# Substitutions in a minibinder against sarcosine oxidase subunit gamma

The target is sarcosine oxidase subunit gamma from Alphaproteobacteria.

Target sequence: MLNRIGFEPVARSLISAKTPVRGAANLDQVDQFGAINLRLPNAILPAKVTKEYGLLLPARPNTFTQQGDVTVLWLGPDEWMIHAPLKRTHDLKQEMETELAGRHAAVTDVSDNSVAMELGGKSARRILEKGCPLDLHPRAFGPGQCAQSHFLQAVILLAQTESDRFLLRVRRSMSEYLWDALADAIMKEGH

Starting binder: MKVKIYVFDYEDYILFSVRDIDTDKPLTRSQAPAKSTREEILEYAKARLKAGGYEYDEIVFDEN

Folding the sequences together gives this model.
Amino acid sequence: MLNRIGFEPVARSLISAKTPVRGAANLDQVDQFGAINLRLPNAILPAKVTKEYGLLLPARPNTFTQQGDVTVLWLGPDEWMIHAPLKRTHDLKQEMETELAGRHAAVTDVSDNSVAMELGGKSARRILEKGCPLDLHPRAFGPGQCAQSHFLQAVILLAQTESDRFLLRVRRSMSEYLWDALADAIMKEGH
Amino acid sequence: MKVKIYVFDYEDYILFSVRDIDTDKPLTRSQAPAKSTREEILEYAKARLKAGGYEYDEIVFDEN
Repeated sequence: MLNRIGFEPVARSLISAKTPVRGAANLDQVDQFGAINLRLPNAILPAKVTKEYGLLLPARPNTFTQQGDVTVLWLGPDEWMIHAPLKRTHDLKQEMETELAGRHAAVTDVSDNSVAMELGGKSARRILEKGCPLDLHPRAFGPGQCAQSHFLQAVILLAQTESDRFLLRVRRSMSEYLWDALADAIMKEGH
Repeated sequence: MKVKIYVFDYEDYILFSVRDIDTDKPLTRSQAPAKSTREEILEYAKARLKAGGYEYDEIVFDEN
């Protein structure tokens, strides 16, 4: 059953059986994906959390920051999503809870309910346009920007990480739907 | 390590990211005030790299 002490199947990916898609765009799973939701009314993190864990809250709406393997994405005036390797989420959550104790804040590990995918390539933007209502023209959506939206029926958190590369976070229950929808769009677009 | 700064100018703010030239690995990404000069962005990038504990021998801007 469990073969390693301290390692759990904390997040059972519904797309673990899917293989990378290659074609007009590339679709890959993000292995060992961790996610923490942060609600923090005054939008100020304690210096220890910032210095030791590299968490920098983006001040601008619909943007994200990154420090090493930790990404902080704006969801709202008092709400952020933190993406990190799954192995780091437990410690990040506990440290934030400790440093935020006694404040009106909420730190929720949502890794079990999250699946992340990367969509890349010259046609990645065009693939997204087939099912995402955002204005994805480069003037309107570019590297370092993020938004909550959907692809067809799947609600997503979309972040553009490079000129032709996007990260999509989706709830576990919709992950297989989203994967299949994106794969179909890639296949119909060709090479 | 040699690093490169990529700058994206979005009317009301500037986004910058810094990558390792040899591995193309992203090291940091943040924002700067609108109309920041190259010199100011360089200083912001250096501060973010220092905060992340990154040591570098050379830092340059992407030409594109």

All structures and binding effects described here are computed predictions, not measurements.

## Trial 1: T28S and S30G

Each trial modifies the template, the best design so far. The starting binder cannot be placed reliably on the target, so T28 and S30, in its third strand, have no assignable contacts. Together, T28S and S30G are predicted to impair binding. Placement remains uncertain, leaving no contacts to explain why.

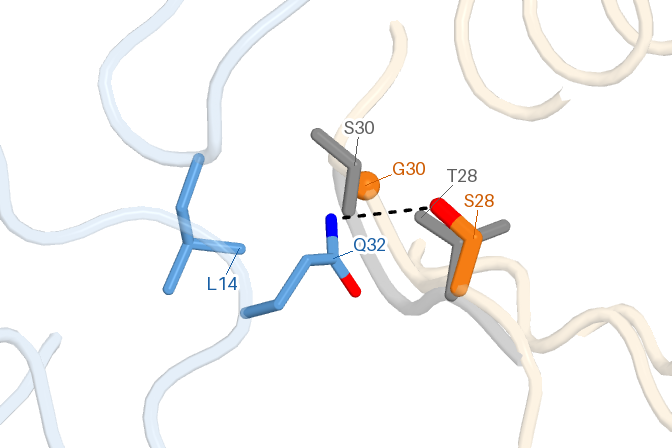
T28S and S30G in superposed designs near target L14 and Q32, with old side chains gray, new ones orange and target residues blue. The close-ups each come from a single predicted structure, whose polar contacts are dashed; the discussion ignores those that don't recur across predictions.

## Trial 2: Y13L and G52W

Y13L removes an aromatic ring from the binder's second strand, and G52W adds one to its helix. Neither original residue has a known partner. The pair is computed to be unfavorable, and without a dependable pose the cause is unclear.

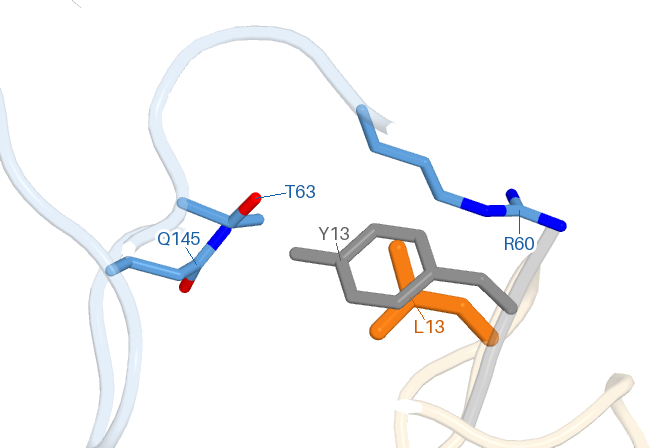
Y13L with target R60, T63 and Q145.

## Trial 3: R19Y

R19Y removes a positive charge from the second strand, where contacts are likewise undefined. It is predicted to impair binding. The binder still lacks a credible placement, so the starting design stays the template.

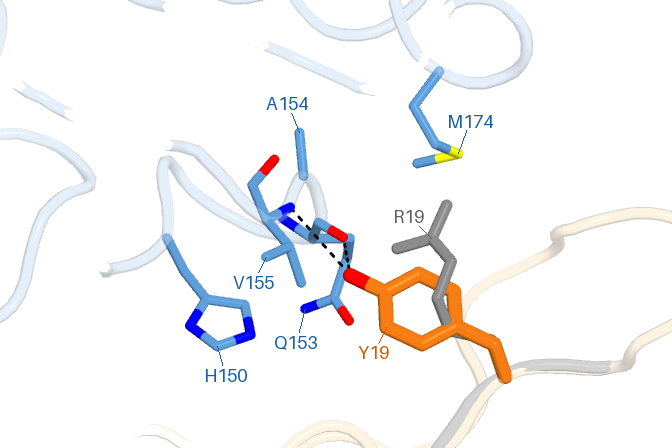
R19Y in superposed designs near target H150, Q153 and M174.

## Trial 4: Q31E

Q31E turns a third-strand amide with no established contacts into a carboxylate. Predicted binding improves greatly, and this variant becomes the template. The binder now adopts a defined pose, with E31 hydrogen-bonding to the backbone of target A59. The carboxylate may be a better acceptor there, though one bond hardly explains so large a change.

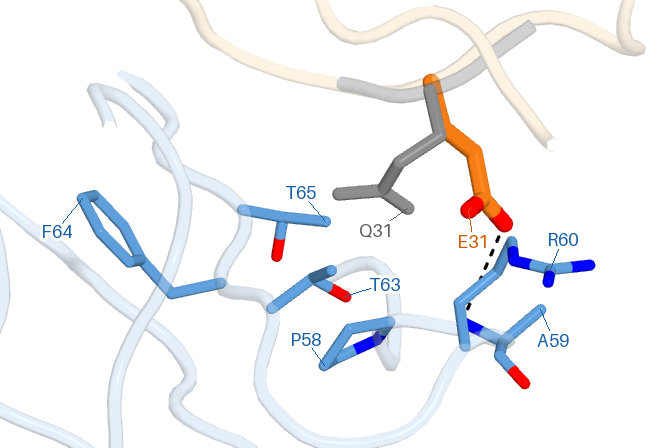
Q31E with target A59, R60 and T63.

## Trial 5: R29Y

Binder R29, in the third strand, packs against target F64, Q66 and G144. It pairs backbone to backbone with Q66, hydrogen-bonds to the T161 backbone and forms a salt bridge with E162. R29Y is computed to be strongly unfavorable. The defined pose disappears, perhaps because a rigid ring cannot reproduce arginine's flexible reach and charged tip.

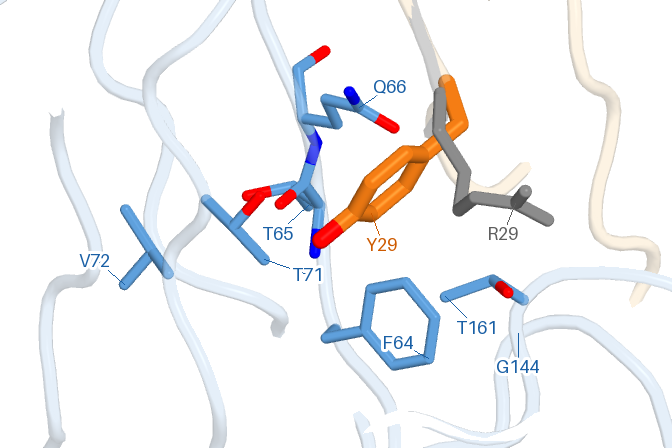
R29Y superposed on the template's pose beside target F64, Q66 and T161.

## Trial 6: R29Q

R29Q puts a shorter, neutral hydrogen-bond donor into the same site between target F64, Q66 and T161. A large impairment of binding is predicted. No reliable pose survives, suggesting that polarity alone cannot replace arginine's length and charge.

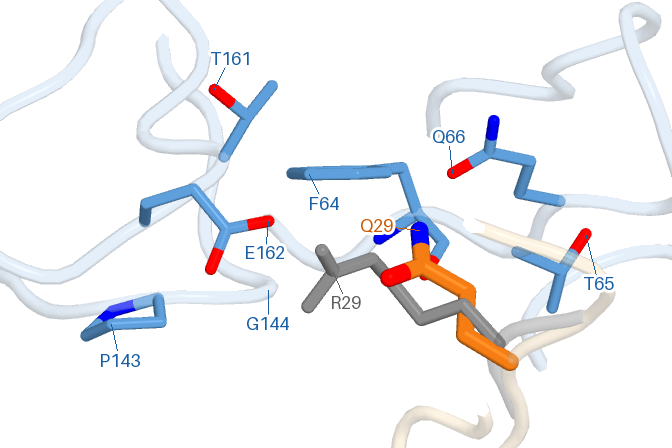
R29Q superposed on the template's pose beside target F64, T161 and E162.

## Trial 7: L27F and R48S

Binder L27 pairs its backbone with target G68. R48, on the binder's helix, lies against target L56 and hydrogen-bonds to Q67 and the G54 backbone. Combining L27F with R48S is predicted to impair binding severely. The pose becomes uncertain. Serine is probably too short to span R48's partners, but L27F may also contribute.

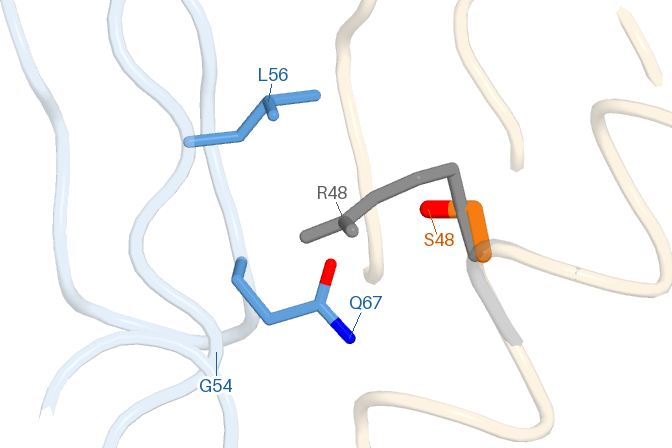
R48S superposed on the template's pose beside target G54, L56 and Q67.

## Trial 8: P26V and A51L

P26, in the binder loop before the third strand, rests on target Q66, while A51 in the helix only grazes target Q67. P26V with A51L is computed to be favorable, and both enter the template.

V26 keeps the Q66 contact, L51 packs against target K51 and G54, and binder R48 gains a hydrogen bond to the Q66 backbone. Leucine plausibly fills space that alanine leaves open, although neither substitution is tested alone.

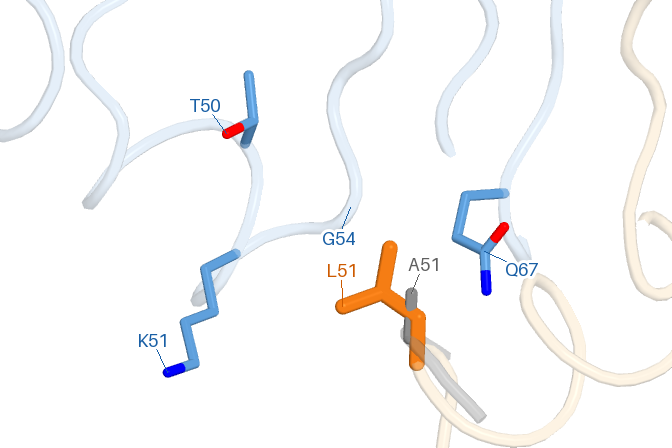
A51L with target T50, K51, G54 and Q67.

## Trial 9: T28V

Binder T28 hydrogen-bonds to target Q67 and the Q66 backbone. T28V, which keeps the branched shape without the hydroxyl, leaves predicted binding essentially unchanged and is not carried forward.

V28 only brushes these glutamines, and binder R48 loses a hydrogen bond to each. Binder R29 may compensate, since it gains packing on target T65 and a hydrogen bond to Q66.

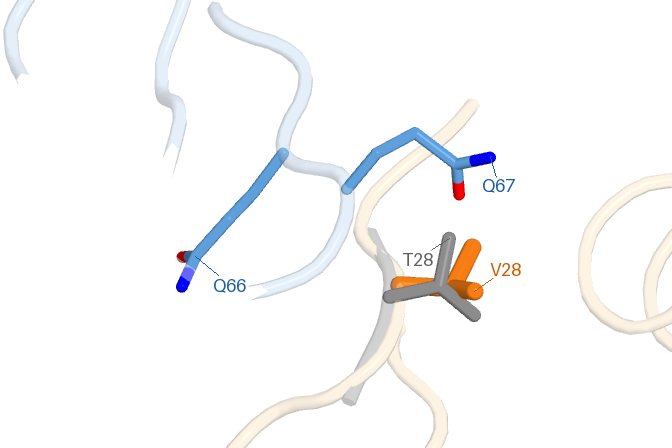
T28V with target Q66 and Q67.

## Trial 10: F8D and R29A

F8, in the binder's first strand, packs on target P143, and R29 lies against target F64, Q66 and T161. F8D plus R29A is computed to be highly unfavorable. The binder no longer docks convincingly. Both substitutions remove packing surface, and either could be responsible.

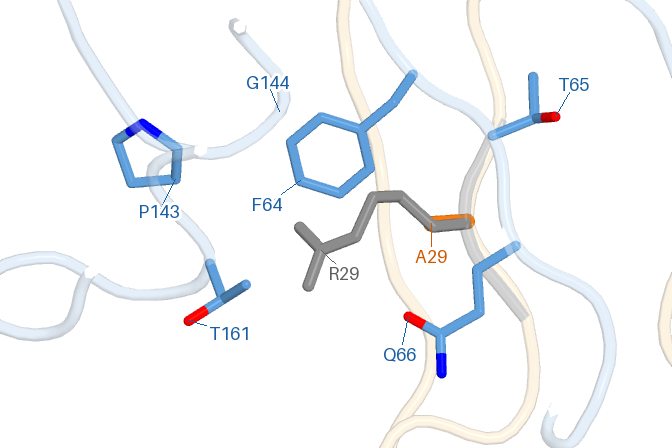
R29A superposed on the template's pose beside target F64, Q66 and T161.

## Trial 11: Y10T and R29Y

First-strand Y10 contacts target G142 and Q145 and hydrogen-bonds to the P143 backbone, while R29 occupies its site by target F64. Y10T with R29Y is predicted to impair binding sharply. The pose is lost, as with R29Y alone, so little can be concluded about Y10T.

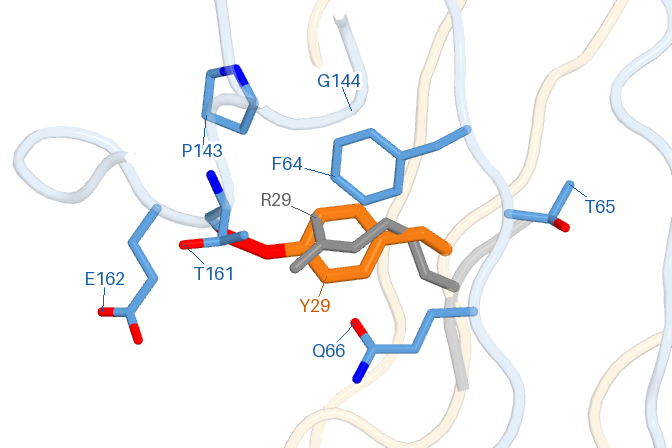
R29Y with target F64, Q66 and T161.

## Trial 12: R29M

R29M offers a long, flexible, nonpolar chain where arginine packs on target F64, Q66 and T161. The substitution is computed to be very unfavorable. Placement is again unreliable, which suggests the site needs the guanidinium group and its bond to the T161 backbone as well as packing.

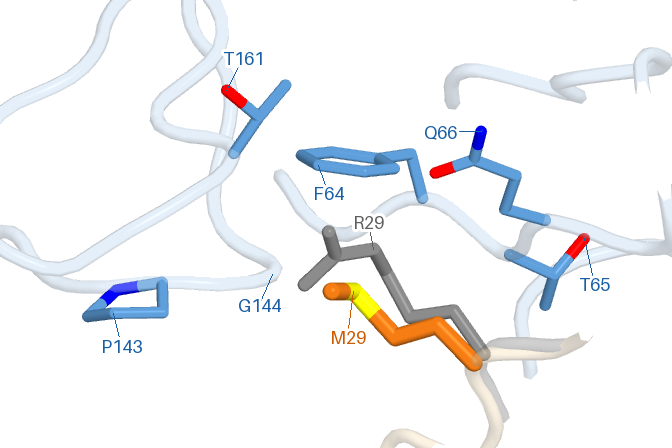
R29M with target F64, Q66 and T161.

## Trial 13: E31R and R48Y

In this template, binder E31 rests against target A59, and R48 bridges target G54, L56, Q66 and Q67. E31R with R48Y brings a steep drop in predicted binding. No trustworthy pose remains. The charge reversal, the loss of arginine's hydrogen-bond donors, or both could account for it.

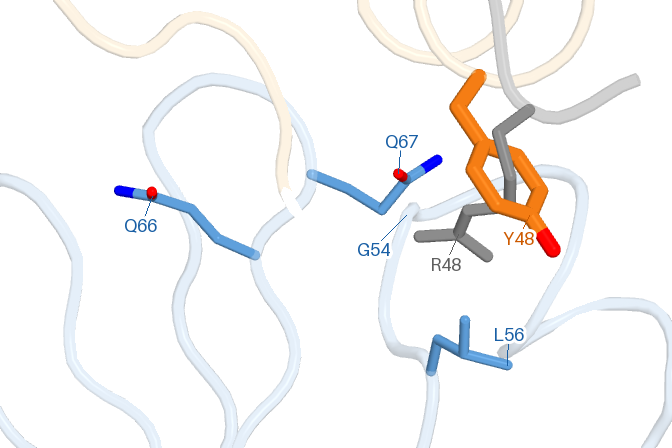
R48Y with target G54, L56, Q66 and Q67.

## Trial 14: T28S

T28S keeps the hydroxyl but removes a methyl from the residue that bonds to target Q66 and Q67. It is predicted to impair binding. S28 retains both hydrogen bonds, so the contacts do not explain the result. Since valine is tolerated, the β-branched shape, which generally suits strands, may matter more than the hydroxyl.

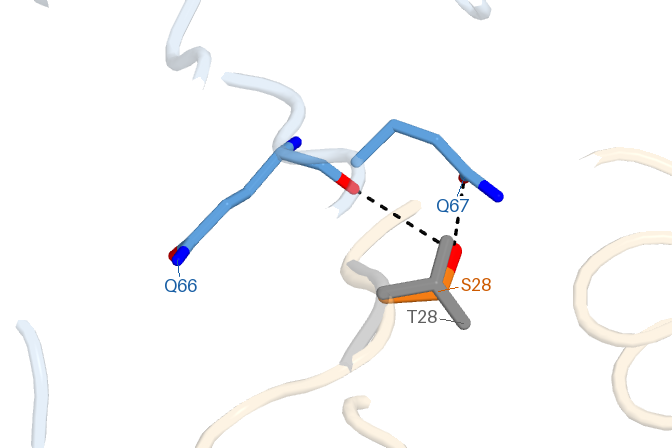
T28S with target Q66 and Q67.

## Trial 15: T28Y and R29L

T28Y and R29L alter neighboring binder residues that both bond to target Q66. The combination is computed to be strongly unfavorable. The pose cannot be resolved. Losing arginine is probably enough, so the effect of Y28 is unknown.

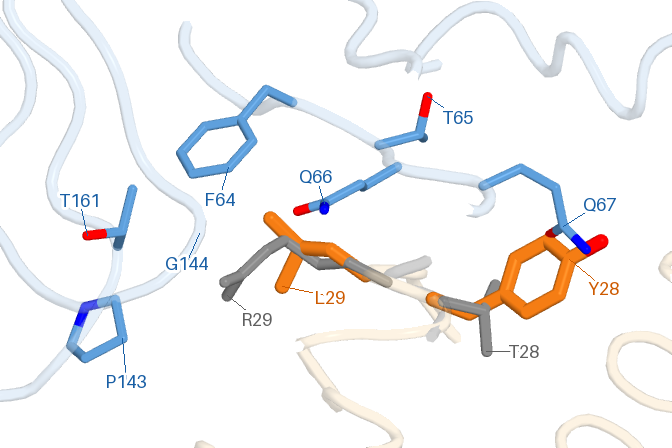
T28Y and R29L superposed on the template's pose beside target F64, Q66 and Q67.

## Trial 16: F16W

F16W enlarges a second-strand aromatic residue that makes no consistent target contact. It is predicted to improve binding and joins the template. W16 also stays clear of the target, but binder R48 now packs against target Q67. The effect is presumably indirect, perhaps through packing within the binder.

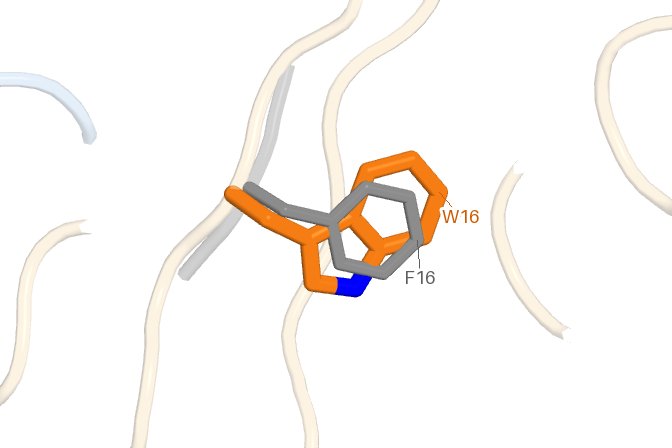
F16W, with no target residue close enough to be drawn.

## Trial 17: R29Y

R29Y is now tried alongside W16, where arginine packs on target F64 and Q66 and bonds to the Q66 and T161 backbones. Computed binding is much poorer. The binder shifts, and Y29 finds no lasting partner. Binder R19 loses its salt bridge to target E162, and V26 leaves target Q66, suggesting that R29 holds the surrounding interface in register.

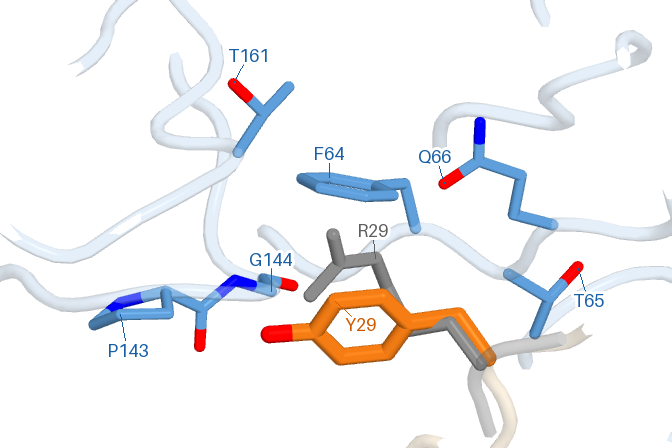
R29Y with target F64, Q66 and T161.

## Trial 18: D24N and R29Q

Binder D24 sits in a loop without persistent target contacts, while R29 engages target F64, Q66 and T161. D24N with R29Q is predicted to impair binding greatly.

N24 just reaches target E162, and Q29 keeps only the backbone pairing with Q66. Binder Y10 gains a contact with target G142, and R19 takes over bonding to the T161 backbone. However, L15 leaves target T63, and R48 loses its G54 bond and Q67 packing. R29Q is the likelier cause, given its effect alone.

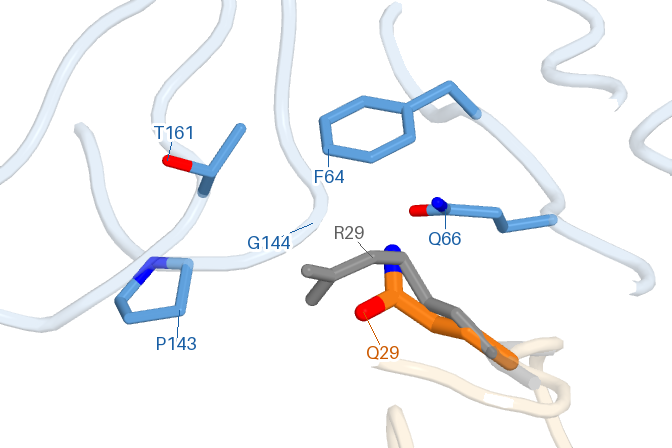
R29Q with target F64, Q66 and T161.

## The final design

The best design is the template from trial 16, carrying F16W, P26V, Q31E and A51L. It has a confidently modelled interface and is predicted to bind far better than the starting binder.

Final binder: MKVKIYVFDYEDYILWSVRDIDTDKVLTRSEAPAKSTREEILEYAKARLKLGGYEYDEIVFDEN

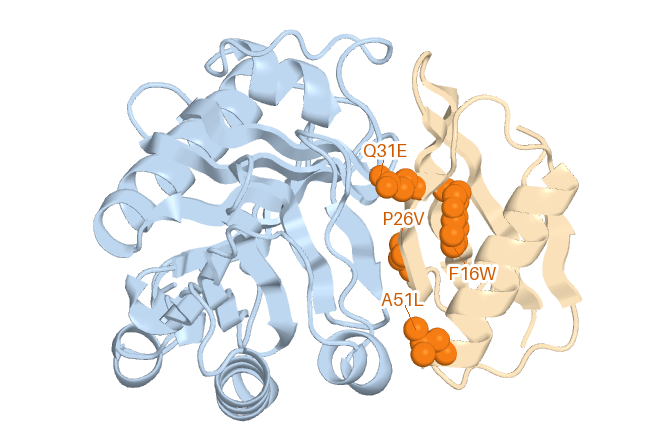
The final complex, with the target pale blue, the binder pale orange and the substituted side chains as orange spheres.

## What this target wants from a binder

The predictions favor a binder strand running along the target's F64–G68 segment, with backbone hydrogen bonds from L27 and R29. Arginine at binder position 29 is the clearest requirement, packing on target F64 and Q66 while reaching the T161 backbone. Tyrosine, glutamine and methionine are each highly unfavorable there. At position 28, β-branched threonine or valine is preferred over serine. Glutamate at position 31 is favored over glutamine, although its A59 contact does not persist in the final model.

On the helix, the models favor R48 bonding to target G54 and Q67, with nonpolar L51 against target K51 and G54, though both are changed only in paired substitutions. Binder F8, Y10, Y13 and L15 supply aromatic and aliphatic packing around target R60, T63 and P143–Q145. V26 covers target Q66, and R19 pairs with target E162. Away from the interface, tryptophan is preferred to phenylalanine at position 16.

Above all, the predictions argue against replacing R29, and more tentatively against removing R48 or placing a positive charge at position 31.